Biochemist: The target is PhnH, a phosphonate C-P lyase system protein from Aestuariivirga sp.: MIEHTFANVSVDSAQTFRAIMQAMARPGTRQPVNATLSAPEPLLDSTAATALTLCDFQTPIWLGPGLDHDNIQRYLRFHTGAPIVKQPHEALFALLLSGCDIPSPAQFAQGTHEYPDRSATLIVQATGLVGETVTLCGPGITMPRVFGVAELTQSFWSAMAINHAGFPLGVDAVFTAPGLIAALPRSTAIRLKEAV

The starting design is an 84-residue minibinder: DIYEALMDFLRKMSKKTIEEIIKALEDLPADEAEEKLEEIAEERGDDDLKELLEAYRDTWHDFKRLFIKGAKIVIKEEEEEEEE

Predicted structure:
């Protein structure tokens, strides 16, 4: 049987997992992800690496607007075995595109007080982890940290602030861009910059 | 390095032992799963894992999922080595 990857799958998964752990431990920091996966467009290799590392046959995936392509569905099913679901609340992972409509965090699995791990993780693909739209505070953040993601709106950041207010319930987010990831766990407080 | 602490701990164990730990943790509430991991770290004398758990208990309350995912990665690495 011929392997269907062009890189060492175990090494790439471990390196991606390391980047995810660092991003979650230090929210808002940019962590390199160097996997080459030949992901089907418009899926970035960094997004694919994140999904292939985190998802498996037990973790349903919801694909948001802009990523709900047949070739992406086949790719994810082949590499993860994960079911592709039709409703956000059915998923443990959502792949989302920053320039498209993103459902409110409240529409995804929130977990419970005893089992916060039974919540969704939003994997939000962007063209860049850029801008100073918000300031982050909380565990893993020594000094308030400015953060931004291309094409995400103030309404997205407001919804994530509400998501944090529901702690320990809520969702976590991982943001992907070419060669990079960052994360925003639900434990991180978000302050929006004032409109000028 | 939190990754090195977790993966070094996991790589010291056999696939069978890791699978037993995953099974023991999967249905536990998050705080009980963390307590169980603290007990395992103490029993094995793993000061790095103990330090990891203390440093990140509030940052990533979903440490149970982190541990289980890291464990599955190590199992897959060991399976690939056995096939060579």
């Amino acid at each position: 049987m011929i392997e269907h990857t062009f890189a060492n799958v175990s090494v790439d998964s471990a390196q991606t997992f390391r980047a995810i752990m660092q991003a979650m431990a230090r929210p808002g920091t940019r962590q390199p992800v160097n996997a080459t996966l030949s992901a089907p467009e418009p899926l970035l290799d960094s997004t694919a690496a994140t999904a292939l590392t985190l998802c498996d046959f037990q973790t349903p995936i919801w694909l948001g607007p802009g990523l709900d392509h047949d070739n992406i569905q086949r790719y994810l099913r082949f590499h993860t075995g994960a079911p592709i679901v039709k409703q956000p609340h059915e998923a443990l992972f959502a792949l989302l595109l920053s320039g498209c409509d993103i459902p409110s965090p409240a529409q995804f699995a929130q977990g419970t007080h005893e089992y916060p791990d039974r919540s969704a993780t939003l994997i939000v693909q962007a063209t860049g982890l850029v801008g100073e739209t918000v300031t982050l505070c909380g565990p893993g953040i020594t000094m308030p940290r400015v953060f931004g993601v291309a094409e995400l709106t103030q309404s997205f950041w407001s919804a994530m602030a509400i998501n944090h207010a529901g702690f320990p319930l809520g969702v976590d987010a991982v943001f992907t861009a070419p060669g990079l990831i960052a994360a925003l766990p639900r434990s991180t407080a978000i302050r929006l910059k004032e409109a000028v | 390095d939190i990754y090195e602490a977790l993966m070094d701990f996991l790589r010291k164990m056999s696939k069978k032992t890791i699978e037993e730990i995953i099974k023991a943790l999967e249905d536990l509430p998050a705080d009980e799963a963390e307590e169980k991991l603290e007990e395992i770290a103490e029993e094995r004398g793993d000061d790095d894992l103990k330090e990891l758990l203390e440093a990140y208990r509030d940052t990533w309350h979903d440490f149970k999922r982190l541990f289980i995912k890291g464990a599955k990665i190590v199992i897959k690495e060991e399976e690939e080595e056995e096939e060579e």

Where does it sit?

Structural biologist: The binder's first and fifth helices meet a target helix bearing Phe17, Arg18 and Met21. The fifth helix and an internal binder loop also reach the target's loop around Glu114 to Ser119. The structures and effects described here all come from a prediction model, and real binding may differ.

Biochemist: What does K64M do, in the fifth helix?

Structural biologist: It is predicted to diminish binding. Lys64 lies against the target's Asp117 and forms a salt bridge with it. Methionine keeps the contact but has no charge to offer, which probably explains the loss. The binder's Asp27 also loses its salt bridge to target Arg118.

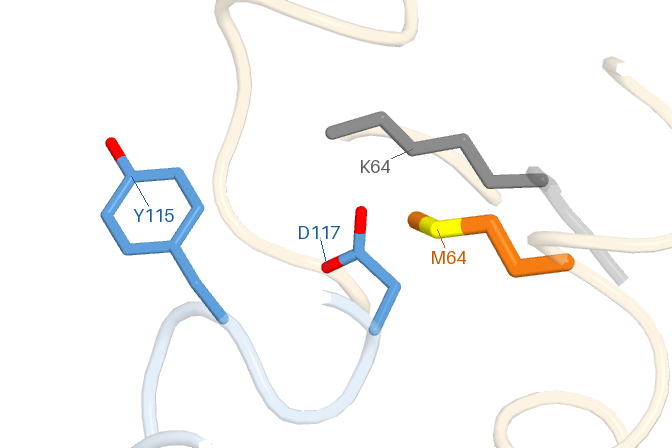
K64M near target Tyr115 and Asp117, with the old side chain gray, the new one orange and target residues blue. These views use one predicted model apiece and draw its polar contacts as dashes; the text counts only contacts that most of the models share.

Biochemist: And I73M, further along that helix?

Structural biologist: That is computed to be favorable, and it becomes the best design so far. Both side chains touch the target's Ala14 and Phe17, while the binder's Lys69 gains a hydrogen bond to the backbone of target Thr53. Flexible, unbranched methionine may let the helix settle more comfortably.

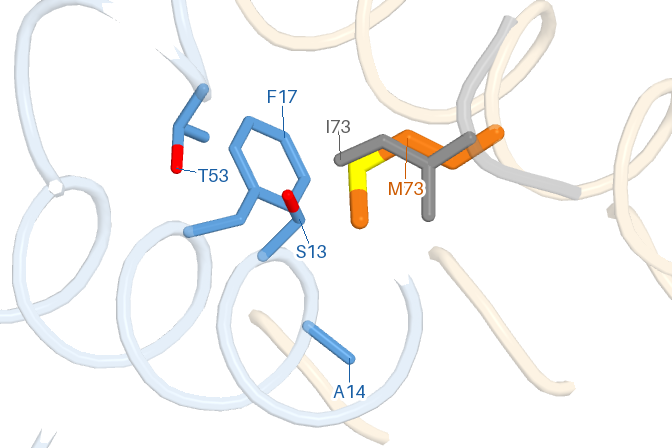
I73M with target Ser13, Ala14, Phe17 and Thr53.

Biochemist: With Met73 in place, what about K69L?

Structural biologist: The mutant is computed to be unfavorable. Lys69 does two jobs: its carbon chain rests on the target's Phe17 and Leu54, while its amino group bonds to the Thr53 and Leu54 backbone and pairs with Asp56. Leucine preserves only the hydrophobic part, so the polar tip seems to matter.

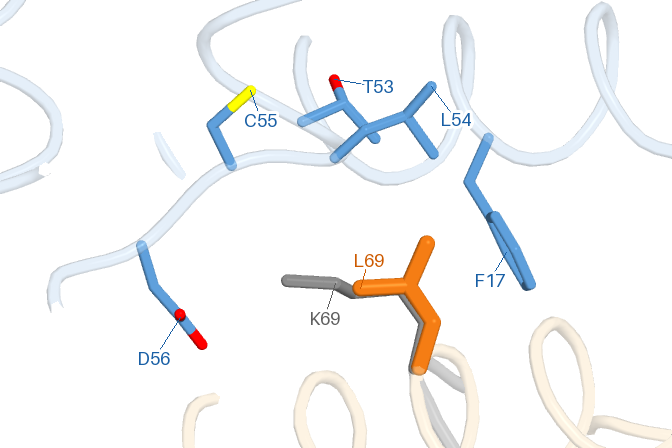
K69L with target Phe17, Thr53, Leu54 and Asp56.

Biochemist: How does D62S fare?

Structural biologist: Predicted binding is essentially unchanged, so Asp62 stays. Serine replaces a close approach of like charges at the target's Asp172 with a hydrogen bond. However, the binder's His61 loses its contact and hydrogen bond with target Arg186, and the effects may cancel.

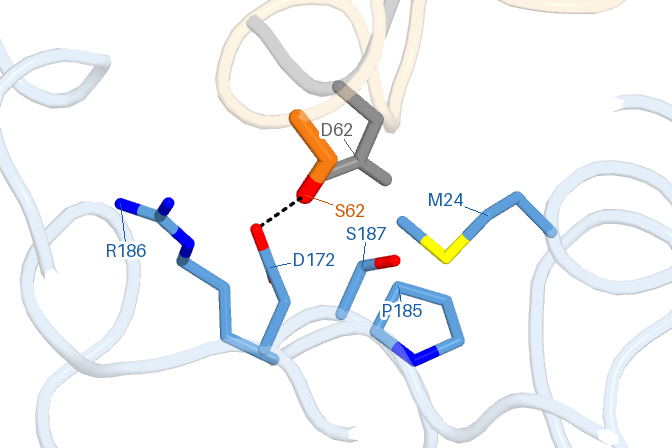
D62S with target Asp172, Pro185, Arg186 and Ser187.

Biochemist: What happens with Y3E, in the first helix?

Structural biologist: It is predicted to diminish binding sharply. Tyr3 spreads across the target's Phe17, Arg18 and Met21. With glutamate, the model cannot place the binder reliably, so there are no new contacts to interpret. Losing the ring's broad surface is a plausible cause.

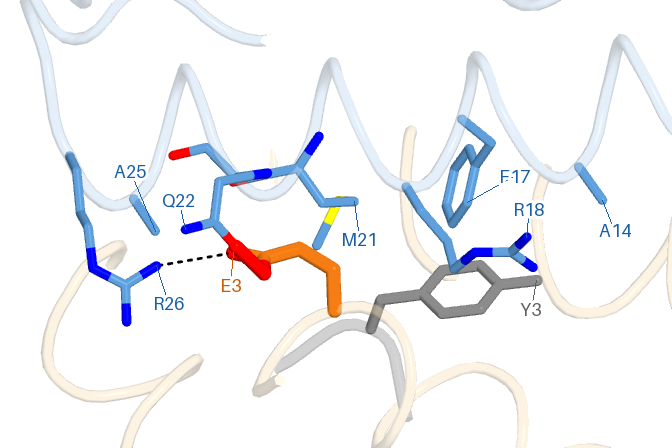
Y3E with target Phe17, Arg18 and Met21.

Biochemist: And T59R, in the loop before the fifth helix?

Structural biologist: This mutation is predicted to boost binding and is carried forward alongside Met73. Threonine touches only the target's Pro139. Arginine keeps that contact, extends over Ala25 and hydrogen-bonds to the backbone of Met24 and Ala25. Its length and its several hydrogen-bond donors appear to suit those carbonyls. The binder's Phe63 also comes against target Met24.

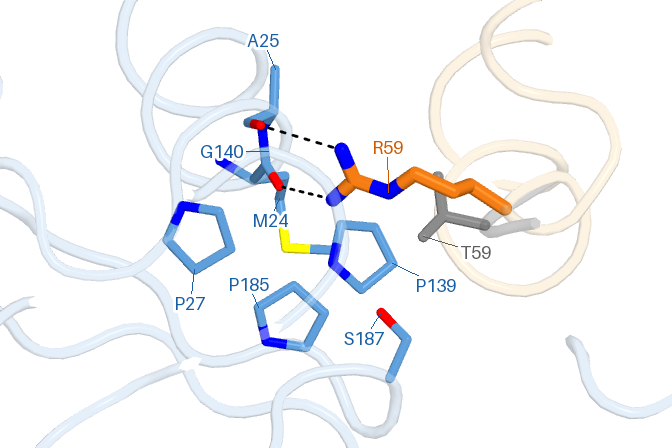
T59R with target Met24, Ala25 and Pro139.

Biochemist: What about A30V, in the third helix?

Structural biologist: Valine is computed to be favorable and joins the best design so far. Like alanine, it makes a backbone-to-backbone hydrogen bond with the target's Glu114 and touches Pro116. The partners are identical, so they don't explain the gain, though the larger side chain may cover the proline better.

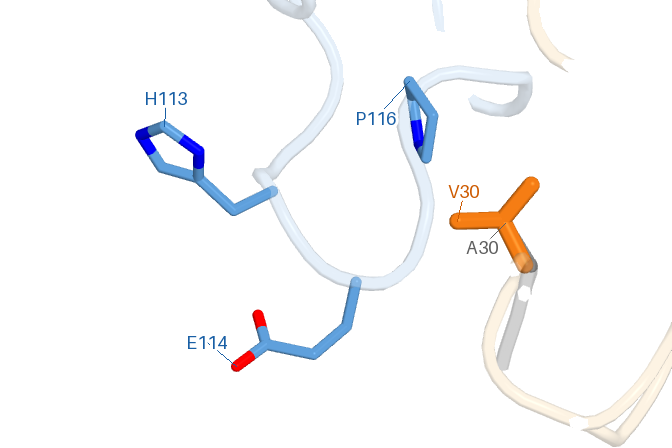
A30V with target His113, Glu114 and Pro116.

Biochemist: Back in the fifth helix, what does R65Q do?

Structural biologist: The computed effect is neutral, and Arg65 is retained. Arginine hydrogen-bonds to the target's Thr121 and to the backbone of Asp117 and Ser119. Glutamine instead leans on Asp117 and hydrogen-bonds to it. That appears to be enough, suggesting a positive charge is dispensable here.

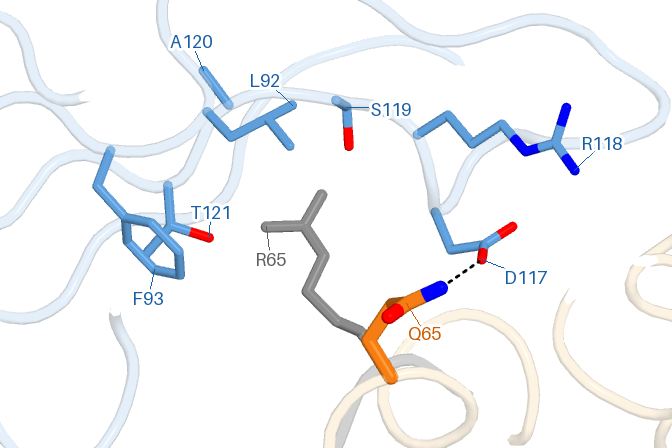
R65Q with target Asp117, Ser119 and Thr121.

Biochemist: And H61W?

Structural biologist: Tryptophan is predicted to diminish binding. His61 nestles among the target's Pro116, Phe167 and Pro168. The larger ring keeps the first two and reaches Asp117 and Arg186, but leaves Pro168. Binder residues Pro29, Asp62 and Phe63 each lose a contact too, so the bulk may disturb the surrounding fit.

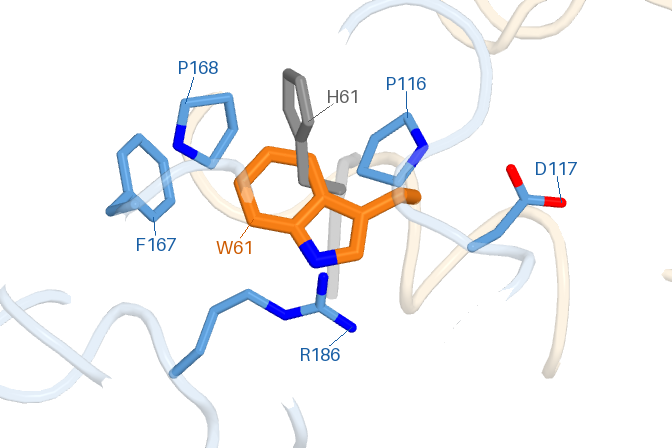
H61W with target Pro116, Asp117, Phe167, Pro168 and Arg186.

Biochemist: How about K72R?

Structural biologist: It makes no appreciable difference to predicted binding, and lysine stays. Lys72 hydrogen-bonds to the target's Gln58, whereas arginine only grazes it. That bond apparently contributes little.

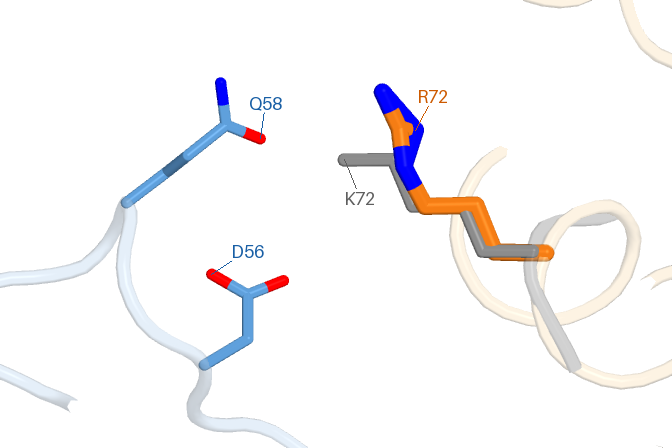
K72R with target Asp56 and Gln58.

Biochemist: What does the opposite swap do in R59K?

Structural biologist: That one is computed to be unfavorable. Lysine still touches the target's Pro139, but the contact with Ala25 and the backbone bonds to Met24 and Ala25 disappear. Threonine lacks them as well, so arginine's advantage probably comes from its guanidinium group rather than from charge alone.

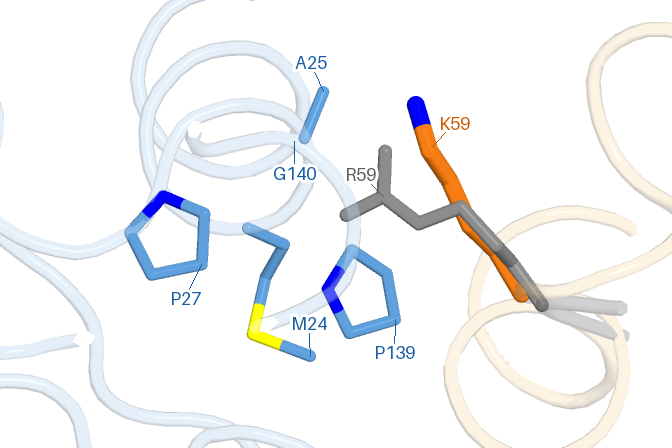
R59K with target Met24, Ala25 and Pro139.

Biochemist: And L66I, in the fifth helix?

Structural biologist: The prediction is that it diminishes binding. Leu66 sits against the target's Phe17 and Met24, and isoleucine keeps Phe17 but trades Met24 for Met21. The two are equal in size, so shape is the likely issue: isoleucine branches closer to the backbone and is also less suited to a helix.

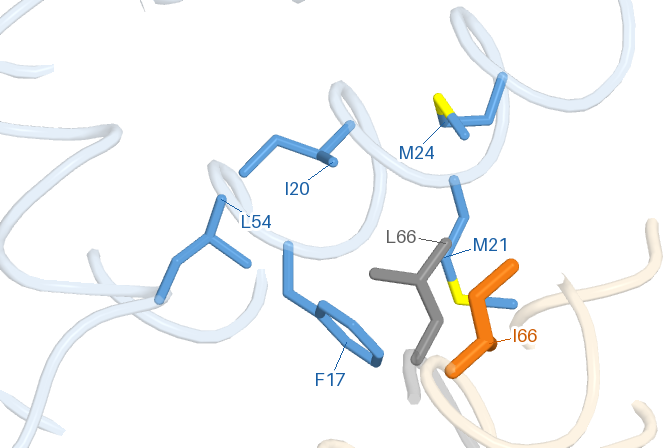
L66I with target Phe17, Met21 and Met24.

Biochemist: What comes of K76L?

Structural biologist: Computed binding stays about level, and the mutation is not kept. Neither side chain makes a lasting contact with the target, so the added hydrophobic surface seems to find no partner.

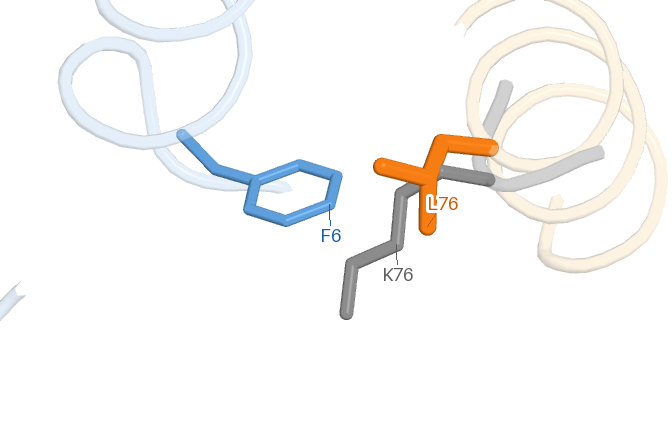
K76L with target Phe6.

Biochemist: And P29F, just before the third helix?

Structural biologist: It is computed to be strongly unfavorable. Both residues touch the target's Glu114 and Tyr115, so the local contacts don't account for it. Elsewhere, the binder's Lys69 and Lys72 lose their bonds to target Asp56 and Gln58. Proline's rigidity may hold this loop in shape, or phenylalanine may be too bulky.

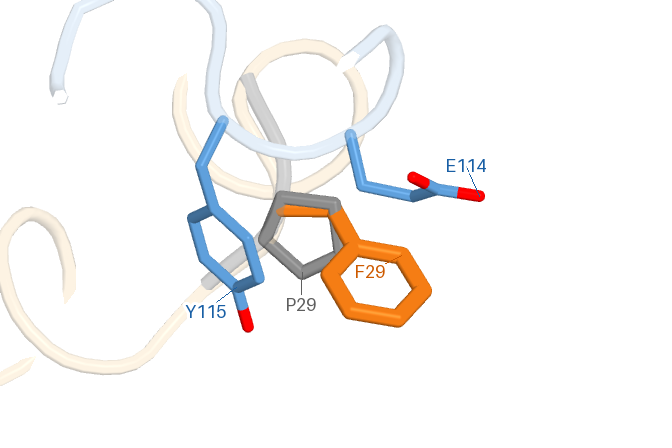
P29F with target Glu114 and Tyr115.

Biochemist: Returning to the first helix, what about Y3D?

Structural biologist: Aspartate is predicted to diminish binding. It gives up tyrosine's contacts with the target's Phe17, Arg18 and Met21 and merely brushes Gln22. The binder's Asp1 and Glu4 also lose their salt bridges to Arg18, suggesting that the ring helps seat this end of the helix.

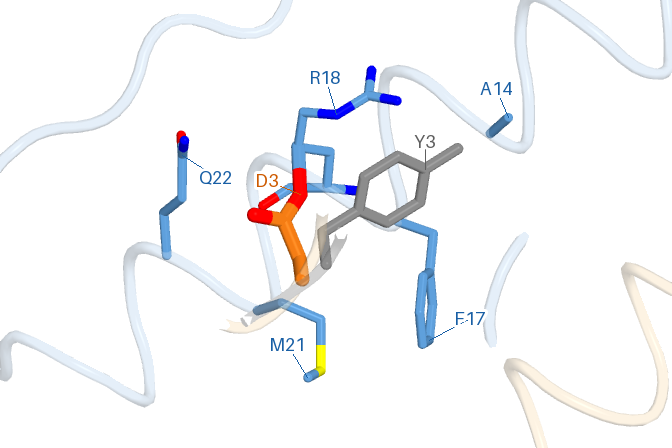
Y3D with target Phe17, Arg18, Met21 and Gln22.

Biochemist: And Y3S?

Structural biologist: Serine is computed to be highly unfavorable. It touches the target's Arg18 and Met21 and hydrogen-bonds to Gln22, but misses Phe17. Since it is uncharged, negative charge cannot be the whole problem at this position. All three replacements lack the aromatic ring, although the contacts don't explain why aspartate costs least.

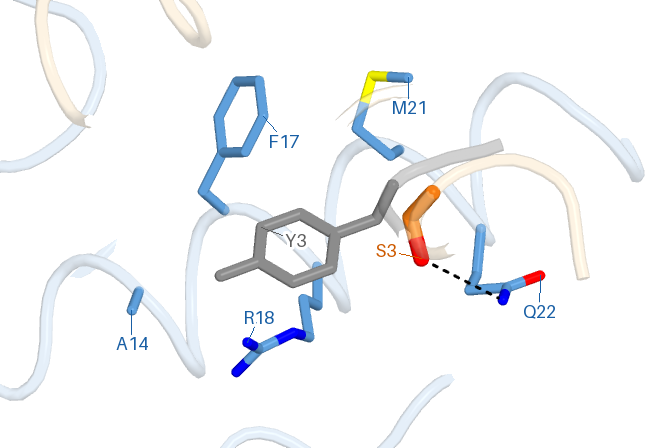
Y3S with target Phe17, Arg18, Met21 and Gln22.

Biochemist: Which design comes out best overall?

Structural biologist: The one combining I73M, T59R and A30V. It is predicted to bind far better than the starting design, and its interface is modelled with confidence. Its sequence is: DIYEALMDFLRKMSKKTIEEIIKALEDLPVDEAEEKLEEIAEERGDDDLKELLEAYRDRWHDFKRLFIKGAKMVIKEEEEEEEE

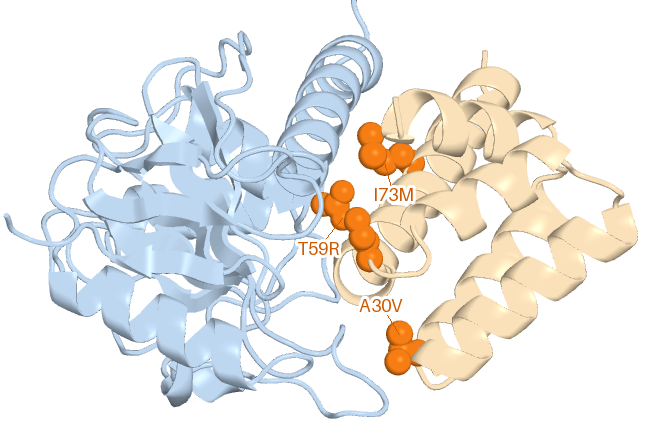
The final complex, with the target pale blue, the binder pale orange and the side chains that differ from the start as orange spheres.

Biochemist: So what does this target want from a binder?

Structural biologist: The predictions favor covering the target's Phe17, Met21 and Met24 with well-shaped hydrophobic groups: the binder's aromatic Tyr3, Leu66 and flexible Met73. Around that patch, they favor binder Arg59 reaching the Met24 and Ala25 backbone, and lysines at 64 and 69 pairing with target Asp117 and Asp56. Against the target's Glu114 to Pro116 stretch, they prefer the binder's Pro29, Val30 and His61.

Binder positions 62, 65, 72 and 76 tolerate the substitutions tried. The predictions argue against small or acidic residues at 3, bulkier rings at 29 or 61, isoleucine at 66, lysine at 59, and uncharged hydrophobic replacements at 64 or 69.